Let's begin with the target: the glycine cleavage system regulatory protein from Rhodospirillales, whose sequence here may be only one domain of it. The binder is a nanobody of 125 residues, and we follow it through a series of substitutions, each tried on the best design so far, which I'll call the parent sequence. Every structure and every outcome is computed, not measured: binding is judged from models of the complex and from how their interfaces score. Residues are numbered straight along each chain, not by an antibody scheme.

Target: MSHNLLVTLFCPDRTGLVAAVTGQLFDMGLNLGDTTFAVLGTGAEFTAVCEAPDDVSSDDVEGALKGLPEAEDARVEVRPFGLDPVADPSGRITHRVYVRGGDRPGLVARMAEVFGQYEANIVRMSAEHMPDLAGGQYVVRFDVNIPATAVERCLNTAANTAGELHLTCHVEGVERSVTA
Starting nanobody: EVQLVESGGGLVQPGGSLRLSCAASGFILHYYAMAWFRQAPGKEREGVSGIRTKKGKTYYADSVKGRFTISSDNAKNTVYLQMNSLRPEDTAVYYCARIRIGPKIELDPNRATYWGKGTLVTVSS

The predicted pose of the binder on its target:
């Protein structure tokens, strides 16, 4: 018997953090499902849906994580994951859309509105400052699920919207499994 | 970094006793399963005893049951193996290991993720 937990951790970034956290969870008998990790400024965020043995509680996992030297001063929260751990089909990434340019205020909102117009689901999003400190460059990546019937229209609108904002837009399709 | 440091090995006469210690660092012992393994010259590493430290549940190989006792001290982050009524066939290098929690304590070396360097126990007259 097992149960699902949502594990979240935020602490100062340091080398070996992911290995320490995931190794600890593995040894406690947890199996990782959907997982994200990102460095954010000088901090790091780890979030995972985990399947845990019935006799390993959220408090056990939280206590164990708080005891990691690599996660000293971490904010740790572990609670029951009350949602379905299996993603809907809309959680499958069909395209990656990269938007690059200067002025970032409103960029994400405008692009997100385009995806919403076509019922495209944003599955993952990240933003990164480019090293050009003089002008401040920003690259945003949207991993999206675009309904098959809306792909061309959605991508054309996204490109046009980026153009109106004086940004460049690059799109990659995600390879489909080869069927026999 | 996870470290496991064994101590307490040595030479003892048959029928004697030894107490092995395994000092753990880099994790809170209380939340894990721990085990002792041993390896005699020319033989494969075999499980001796295991403990699920929070629940206090223990397991012993048939060859040591009744003679050896595994225990833990969470305040010292240390696991112990009390070995009584020692026999020449208990001669081996003894290893402490952290093992993956499962439905039961399994003394399979493949479930060990971290190992100590070992401490030698010699039982002879």
């Amino acid at each position: 018997m097992s149960h699902n937990l949502l594990v979240t951790l935020f602490c100062p970034d340091r080398t070996g953090l992911v290995a320490a956290v995931t190794g600890q969870l593995f040894d406690m008998g947890l199996n990782l499902g959907d997982t994200t990790f990102a460095v954010l400024g000088t901090g790091a965020e780890f979030t995972a849906v985990c399947e845990a043995p019935d006799d390993v509680s959220s408090d056990d996992v939280e206590g164990a994580l708080k005891g990691l030297p690599e996660a000293e001063d971490a904010r740790v929260e572990v609670r029951p994951f009350g949602l379905d751990p299996v993603a809907d089909p809309s959680g499958r990434i069909t395209h990656r859309v990269y938007v690059r340019g200067g002025d970032r205020p409103g960029l994400v909102a405008r692009m997100a509105e385009v995806f919403g117009q076509y019922e495209a689901n944003i599955v993952r999003m990240s933003a990164e400052h480019m090293p050009d400190l003089a002008g401040g460059q920003y690259v945003v990546r949207f991993d999206v699920n675009i309904p098959a019937t809306a792909v061309e229209r959605c991508l054309n609108t996204a490109a046009n919207t980026a153009g109106e904002l004086h940004l460049t837009c690059h799109v990659e399709g995600v390879e489909r499994s080869v069927t026999a | 970094e996870v470290q496991l440091v064994e101590s307490g090995g040595g030479l003892v006469q048959p029928g004697g006793s030894l107490r092995l210690s395994c000092a753990a660092s880099g994790f809170i012992l209380h939340y894990y399963a721990m085990a002792w393994f041993r390896q005699a010259p020319g033989k494969e590493r075999e499980g001796v005893s295991g403990i699920r430290t929070k629940k206090g549940k223990t397991y012993y190989a048939d060859s040591v049951k009744g003679r050896f006792t595994i225990s833990s001290d969470n305040a010292k982050n240390t696991v112990y193996l009390q070995m009584n009524s020692l026999r020449p066939e208990d001669t081996a290098v003894y290893y402490c290991a952290r093992i993956r929690i499962g439905p039961k304590i399994e003394l399979d070396p493949n479930r060990a993720t971290y190992w100590g360097k070992g401490t030698l126990v010699t039982v002879s007259s």

How does this starting design sit? In the model, CDR3 lies along the end of one target helix and the turn after it, from F26 to N31. There the binder's R98 forms a salt bridge with the target's D27, R100 reaches F26, D27, G29 and N31, I101 shares a backbone hydrogen bond with D27 and rests on M28, and T113 touches F26 and D27. CDR2 brings positive charge to acidic residues: R52 and K55 pair with the target's D55, K54 with D60. CDR1 lays I28 on G67, Y31 on D60, G63 and A64, and Y32 on Q24, D27 and M28. At the edge, the backbone of the binder's E1 hydrogen-bonds to E70.

## Design 1: I28V

The first substitution swaps isoleucine for valine at position 28 in CDR1. It ranks level with the parent sequence, which therefore stays as it is. I28 lies against the target's G67, and V28 does the same. Both side chains are greasy and differ little in size, which probably explains why the calculation hardly separates them.

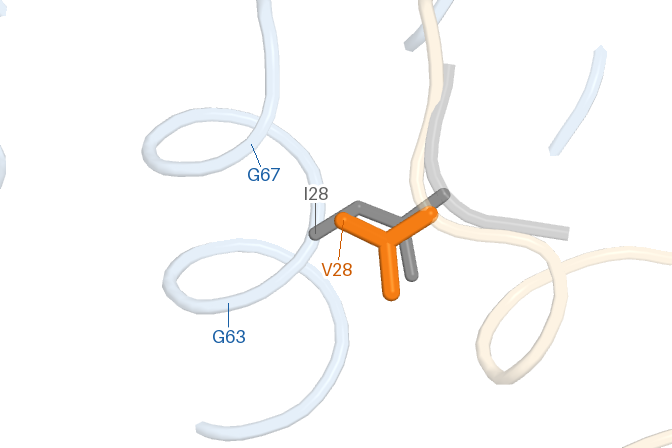
Close-up of I28V beside the target's G63 and G67, with the old side chain in gray, the new one in orange and the target's residues in blue. Here and below, any dashes link polar atoms that lie close in one sampled model; the description keeps to bonds found in a majority of the models.

## Design 2: R98A/I99L

Here two neighbors in CDR3 change together. The pair is predicted to bind worse than the parent sequence, and it is not carried forward. R98 holds a salt bridge with the target's D27, while I99 only grazes that residue. In the variant, neither new side chain is placed with confidence. Alanine has no charge to offer D27, so the lost salt bridge is a likely contributor, but the two substitutions came together and their effects can't be separated.

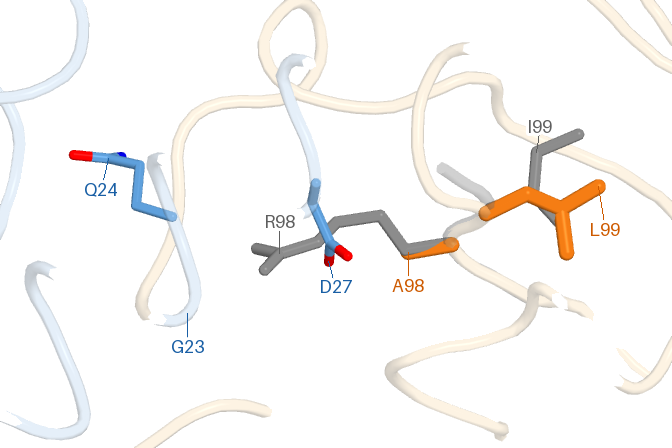
Close-up of R98A/I99L, laid onto the earlier design's pose, with the target's G23, Q24 and D27.

## Design 3: K54Y

In CDR2, lysine 54 becomes tyrosine. This design scores below the parent sequence, so K54 stays. The lysine lies against the target's D60 and forms a salt bridge with it. The model finds no reliable position for Y54. Tyrosine is large enough to reach out, but it carries no positive charge, and that is probably what an aspartate partner misses.

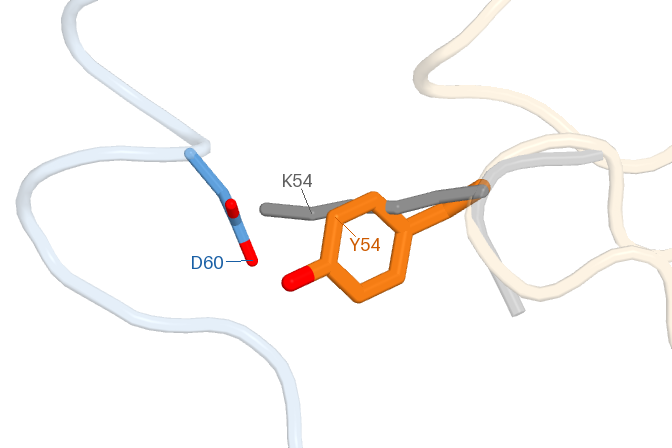
Close-up of K54Y, laid onto the earlier design's pose, with the target's D60.

## Design 4: R100K

Now arginine 100 in CDR3 becomes lysine, one positive residue for another. The substitution is disfavored by the calculation, and the parent sequence is kept. R100 hydrogen-bonds to the target's N31 and to the backbone of F26, and it lies against F26, D27 and G29. K100 has no dependable placement in the model. Since the charge is unchanged, charge alone seems not to be enough; arginine's larger, flatter end group can make more hydrogen bonds.

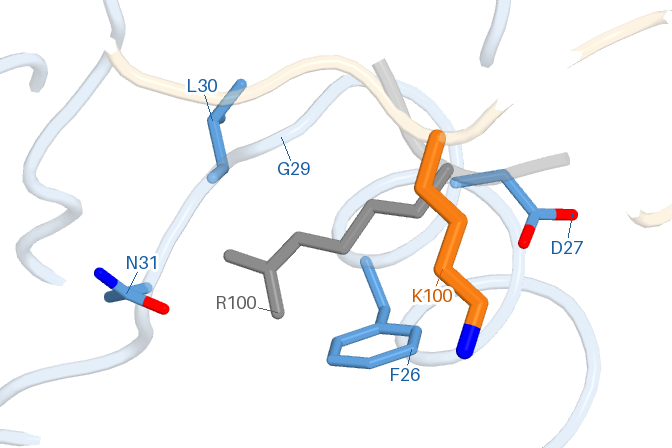
Close-up of R100K with the target's F26, D27, G29, L30 and N31.

## Design 5: T113S

Threonine 113, late in CDR3, loses a methyl group and becomes serine. The design ranks higher than the parent sequence and replaces it. T113 touches the target's F26 and D27 and hydrogen-bonds to D27. S113 keeps the hydrogen bond but gives up the packing. Meanwhile R100, unchanged itself, gains a hydrogen bond to the backbone of the target's G29. Perhaps the smaller side chain leaves R100 freer to settle, though the contacts only hint at that.

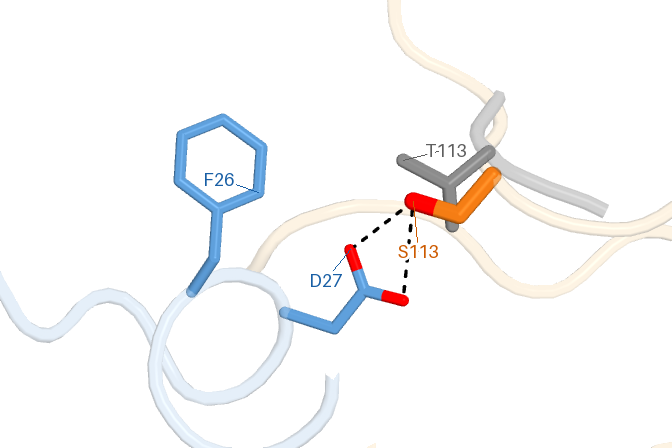
Close-up of T113S with the target's F26 and D27.

## Design 6: Y32D/R52I

This design changes CDR1 and CDR2 at once: tyrosine 32 to aspartate, arginine 52 to isoleucine. By the model it is far less likely to bind than the parent sequence, which stands. Y32 covers the target's Q24, D27 and M28 and hydrogen-bonds to Q24; R52 forms a salt bridge with D55. Neither replacement is placed reliably. One puts a negative charge near the target's D27, and the other removes a positive charge facing D55. Both look unfavorable, but the pair doesn't say which costs more.

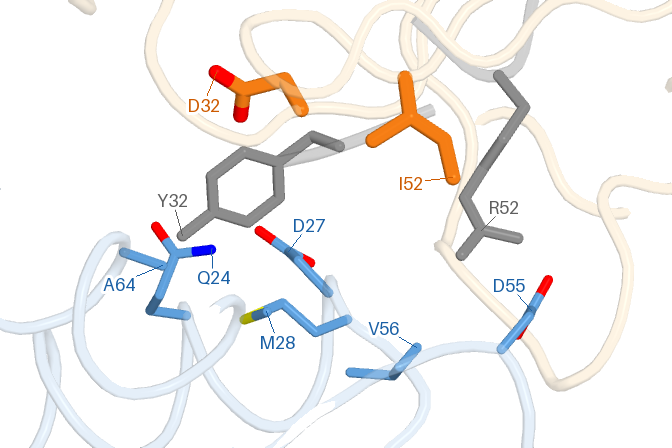
Close-up of Y32D/R52I with the target's Q24, D27, M28, D55, V56 and A64.

## Design 7: I28Q

We return to position 28, this time with glutamine. The design is predicted to bind worse, and isoleucine remains. Where I28 rests on the target's G67, Q28 finds no trustworthy position. Valine held its place here and glutamine does not, so the likely difference is polarity: this spot offers a greasy contact, and glutamine brings a polar group with no partner in the model.

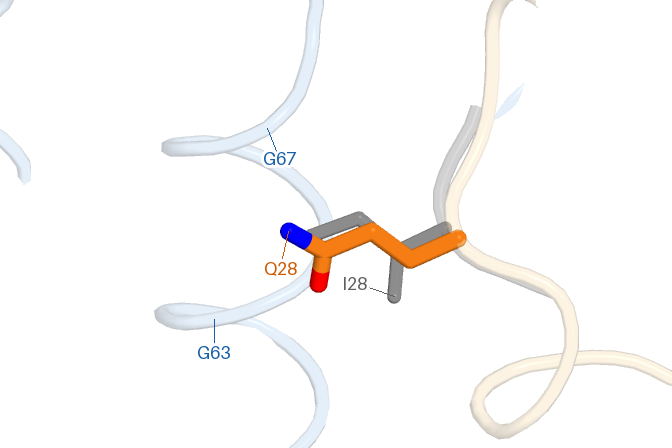
Close-up of I28Q with the target's G63 and G67.

## Design 8: Y31F

Tyrosine 31 in CDR1 becomes phenylalanine, which removes only a hydroxyl group. The result scores below the parent sequence, so Y31 stays. The tyrosine lies over the target's D60, G63 and A64, while F31 is not modelled with confidence. The ring is still there, so the hydroxyl appears to matter. Yet the model shows no hydrogen bond from it to the target, and the contacts leave the reason open.

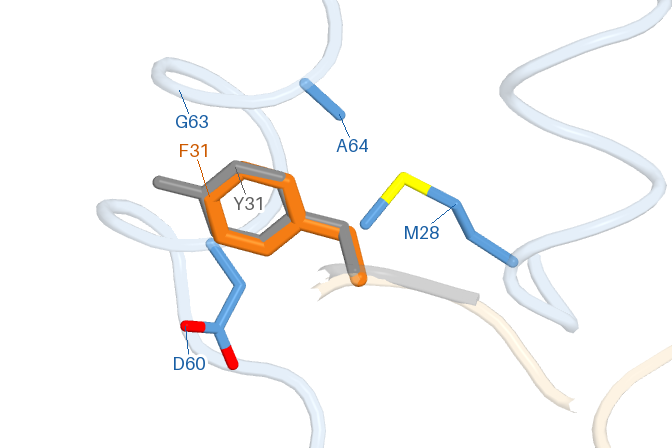
Close-up of Y31F with the target's M28, D60, G63 and A64.

## Design 9: T53V/P103K

Two substitutions away from the main contacts come next: threonine 53 to valine in CDR2, and proline 103 to lysine in CDR3. The pair ranks far higher than the parent sequence and is carried forward. Neither original residue has a steady contact with the target. V53 has none either, and K103 merely brushes M1. Such thin contacts don't explain so large a gain. It may come through the shape of the loops, but that is a guess, and the credit can't be divided between the two.

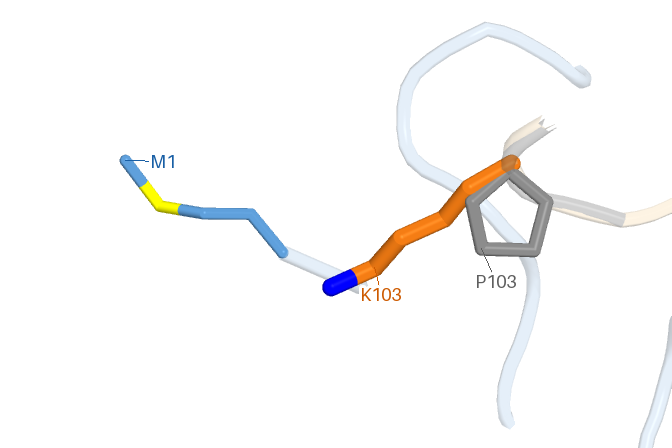
Close-up of P103K with the target's M1.

## Design 10: R100K

Lysine goes back in at position 100, now on the new parent sequence. This time it is strongly disfavored by the calculation, and R100 is retained. In this parent the arginine hydrogen-bonds to the backbone of the target's F26, G29 and L30, and to N31. K100 keeps only its packing on F26. Again the charge is the same but the hydrogen bonds are gone, which probably accounts for much of the drop.

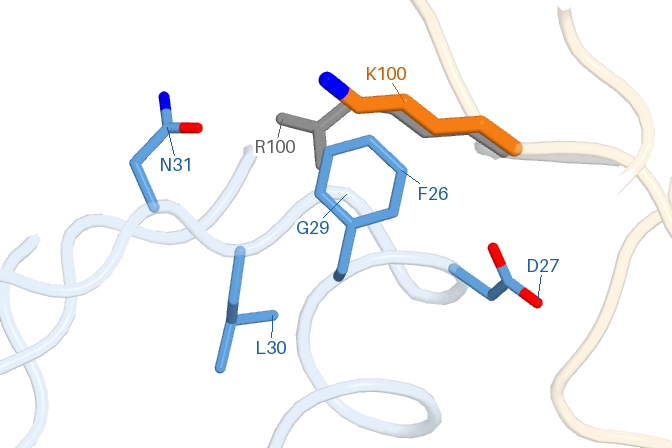
Close-up of R100K with the target's F26, D27, G29, L30 and N31.

## Design 11: F27Q

Phenylalanine 27 in CDR1 becomes glutamine. The design is predicted to bind far worse, and the parent sequence is unchanged. F27 itself does little at the interface beyond grazing the target's Q24, and Q27 has no steady contact. The larger losses are elsewhere: E1 no longer makes its backbone hydrogen bond to E70, and I28 comes off G67. One reading is that the greasy F27 helps hold this edge of the binder in shape.

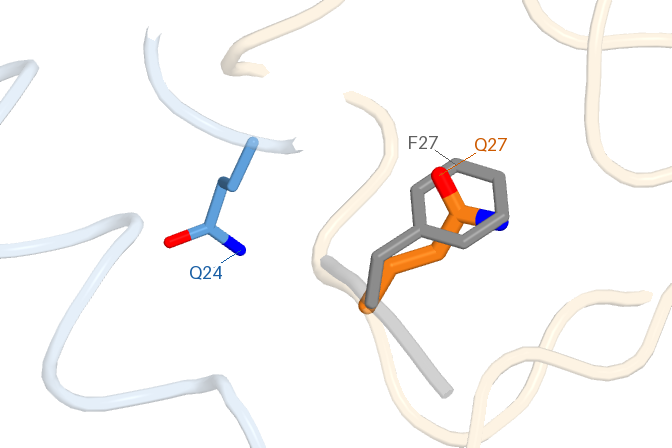
Close-up of F27Q with the target's Q24.

## Design 12: R100F

What if position 100 carries an aromatic ring instead of a charge? The design falls far below the parent sequence, and arginine stays. F100 has no settled position in the model. Phenylalanine could in principle rest on the target's F26, but it can't supply the hydrogen bonds that R100 makes to N31 and to the backbone of F26, G29 and L30. That fits what lysine showed.

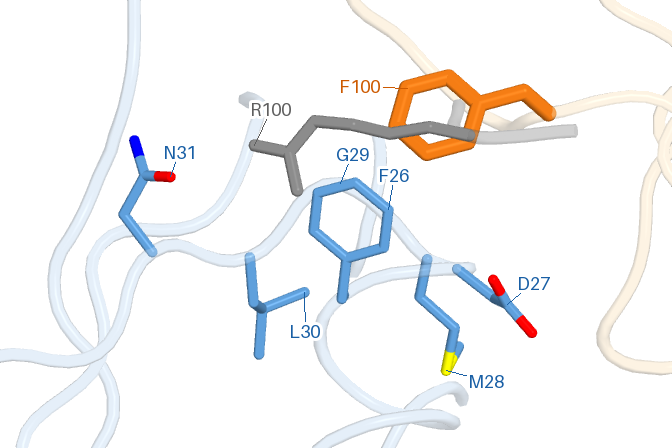
Close-up of R100F with the target's F26, D27, M28, G29, L30 and N31.

## Design 13: Y32F

Tyrosine 32 in CDR1 becomes phenylalanine. By the model this design is more likely to bind than the parent sequence, and it takes over that role. Y32 hydrogen-bonds to the target's Q24 and lies on Q24, D27 and M28. F32 gives up the hydrogen bond, keeps all three of those contacts and adds A64. A plausible reason is that a purely greasy ring suits M28 and A64 well enough to repay the lost hydrogen bond.

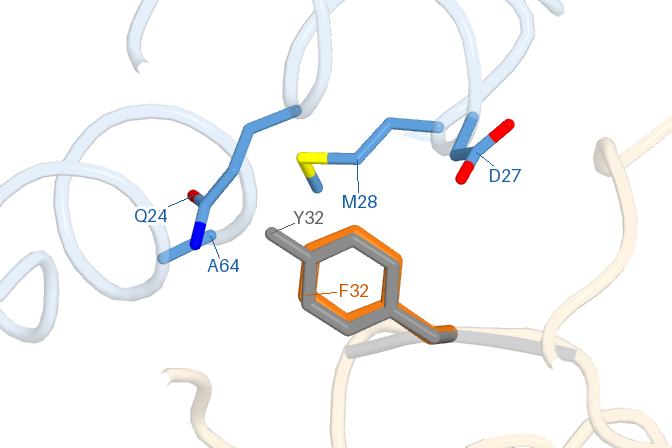
Close-up of Y32F with the target's Q24, D27, M28 and A64.

## Design 14: Y31F/R100N

Two positions we have already met now change together. The pair ranks far lower than the parent sequence, which is kept. Y31 sits on the target's D60, G63 and A64, and R100 has its network around F26 to N31; neither replacement is placed with confidence. Asparagine is polar but short and uncharged, so it probably can't do arginine's work. Y31F also scored worse alone, in an earlier parent, so both may contribute.

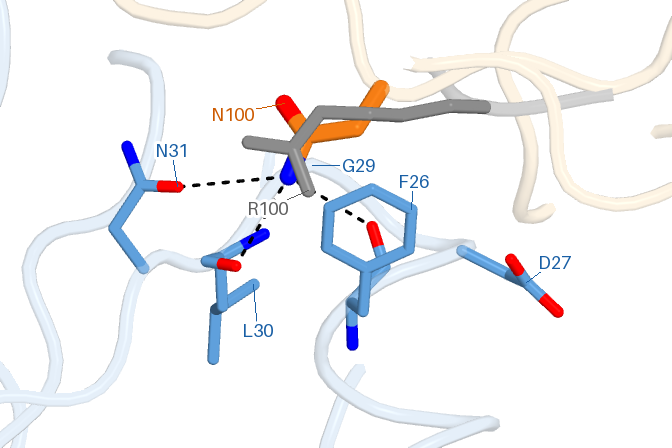
Close-up of R100N with the target's F26, D27, G29, L30 and N31.

## Design 15: Y114H

Tyrosine 114, near the end of CDR3, becomes histidine. The calculation favors neither version, and the parent sequence stays. Y114 just grazes the target's D27, and H114 does the same. With so slight a contact before and after, a flat result is unsurprising.

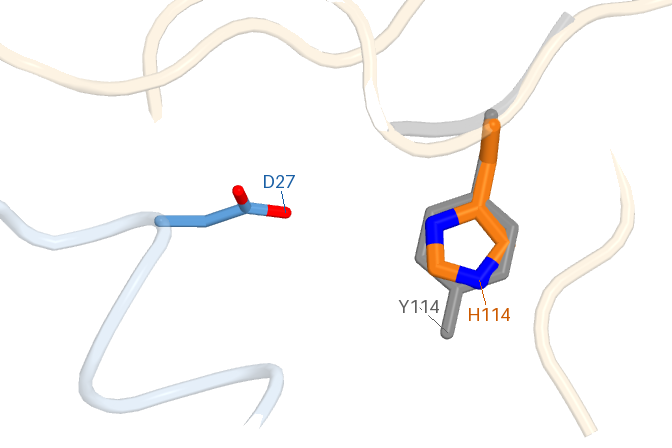
Close-up of Y114H with the target's D27.

## Design 16: I28L

Position 28 receives leucine. The design scores neither clearly above nor clearly below the parent sequence, so isoleucine remains. L28 rests on the target's G67 just as I28 does. Valine behaved the same way, which suggests that this spot asks for a greasy side chain without being particular about its shape.

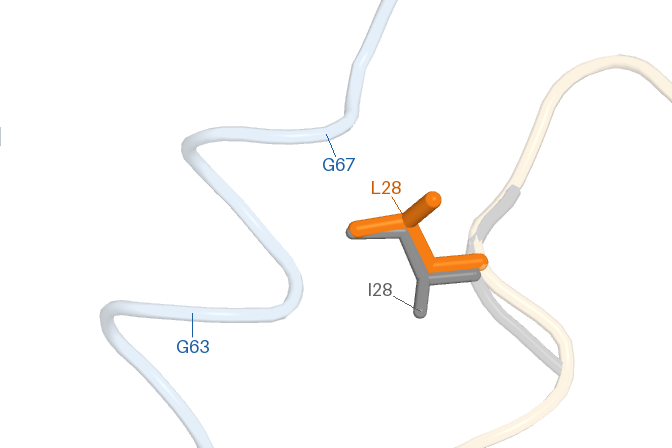
Close-up of I28L with the target's G63 and G67.

## Design 17: F32W/I99A

Phenylalanine 32 becomes tryptophan while isoleucine 99 becomes alanine. The pair is predicted to bind far worse, and the parent sequence holds. F32 covers the target's Q24, D27, M28 and A64; I99 only skims D27. Neither new side chain has a dependable position. Tryptophan may be too bulky for the place phenylalanine fills, but I99A came with it, so that remains unproven.

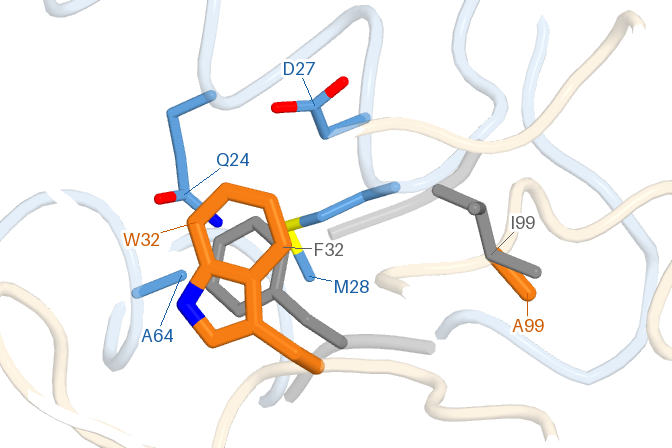
Close-up of F32W/I99A with the target's Q24, D27, M28 and A64.

## Where we end up

The overall best is the parent sequence after design 13, carrying Y32F, T53V, P103K and T113S. It ranks far above the starting design, with a confidently predicted interface.

Final nanobody: EVQLVESGGGLVQPGGSLRLSCAASGFILHYFAMAWFRQAPGKEREGVSGIRVKKGKTYYADSVKGRFTISSDNAKNTVYLQMNSLRPEDTAVYYCARIRIGKKIELDPNRASYWGKGTLVTVSS

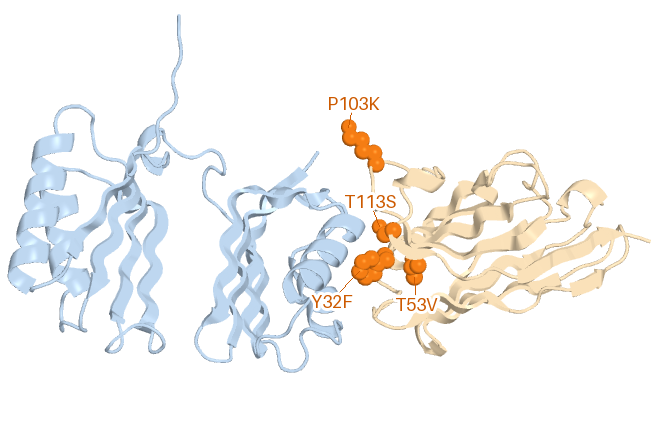
The whole final complex, target in pale blue and binder in pale orange, with the side chains that differ from the start as orange spheres.

## What this target wants from a binder

The clearest lesson is at position 100. The predictions favor arginine there, reaching the target's N31 and the backbone of F26, G29 and L30. Lysine fails in two parents and phenylalanine in one; asparagine fails too, though only alongside Y31F.

Next come the target's acidic residues. The predictions favor a positive charge at 54, facing D60. They also point to arginine at 98, facing D27, and at 52, facing D55, but those two were changed only in pairs, so the evidence is weaker. A negative charge at 32, close to D27, looks like something to avoid, with the same caution.

Against the helix surface, CDR1 is best kept greasy or aromatic. Position 28 accepts isoleucine, valine or leucine on G67, but not glutamine. Position 32 does best with phenylalanine over M28 and A64. Position 31 prefers tyrosine to phenylalanine, for reasons the contacts don't show. F27 is worth keeping even though it hardly meets the target.

At 113, a small residue that keeps its hydrogen bond to D27 is favored, serine over threonine. And T53V with P103K reminds us that substitutions with almost no contact of their own can still shift a prediction a great deal. Whether any of these designs really binds is a question for the bench.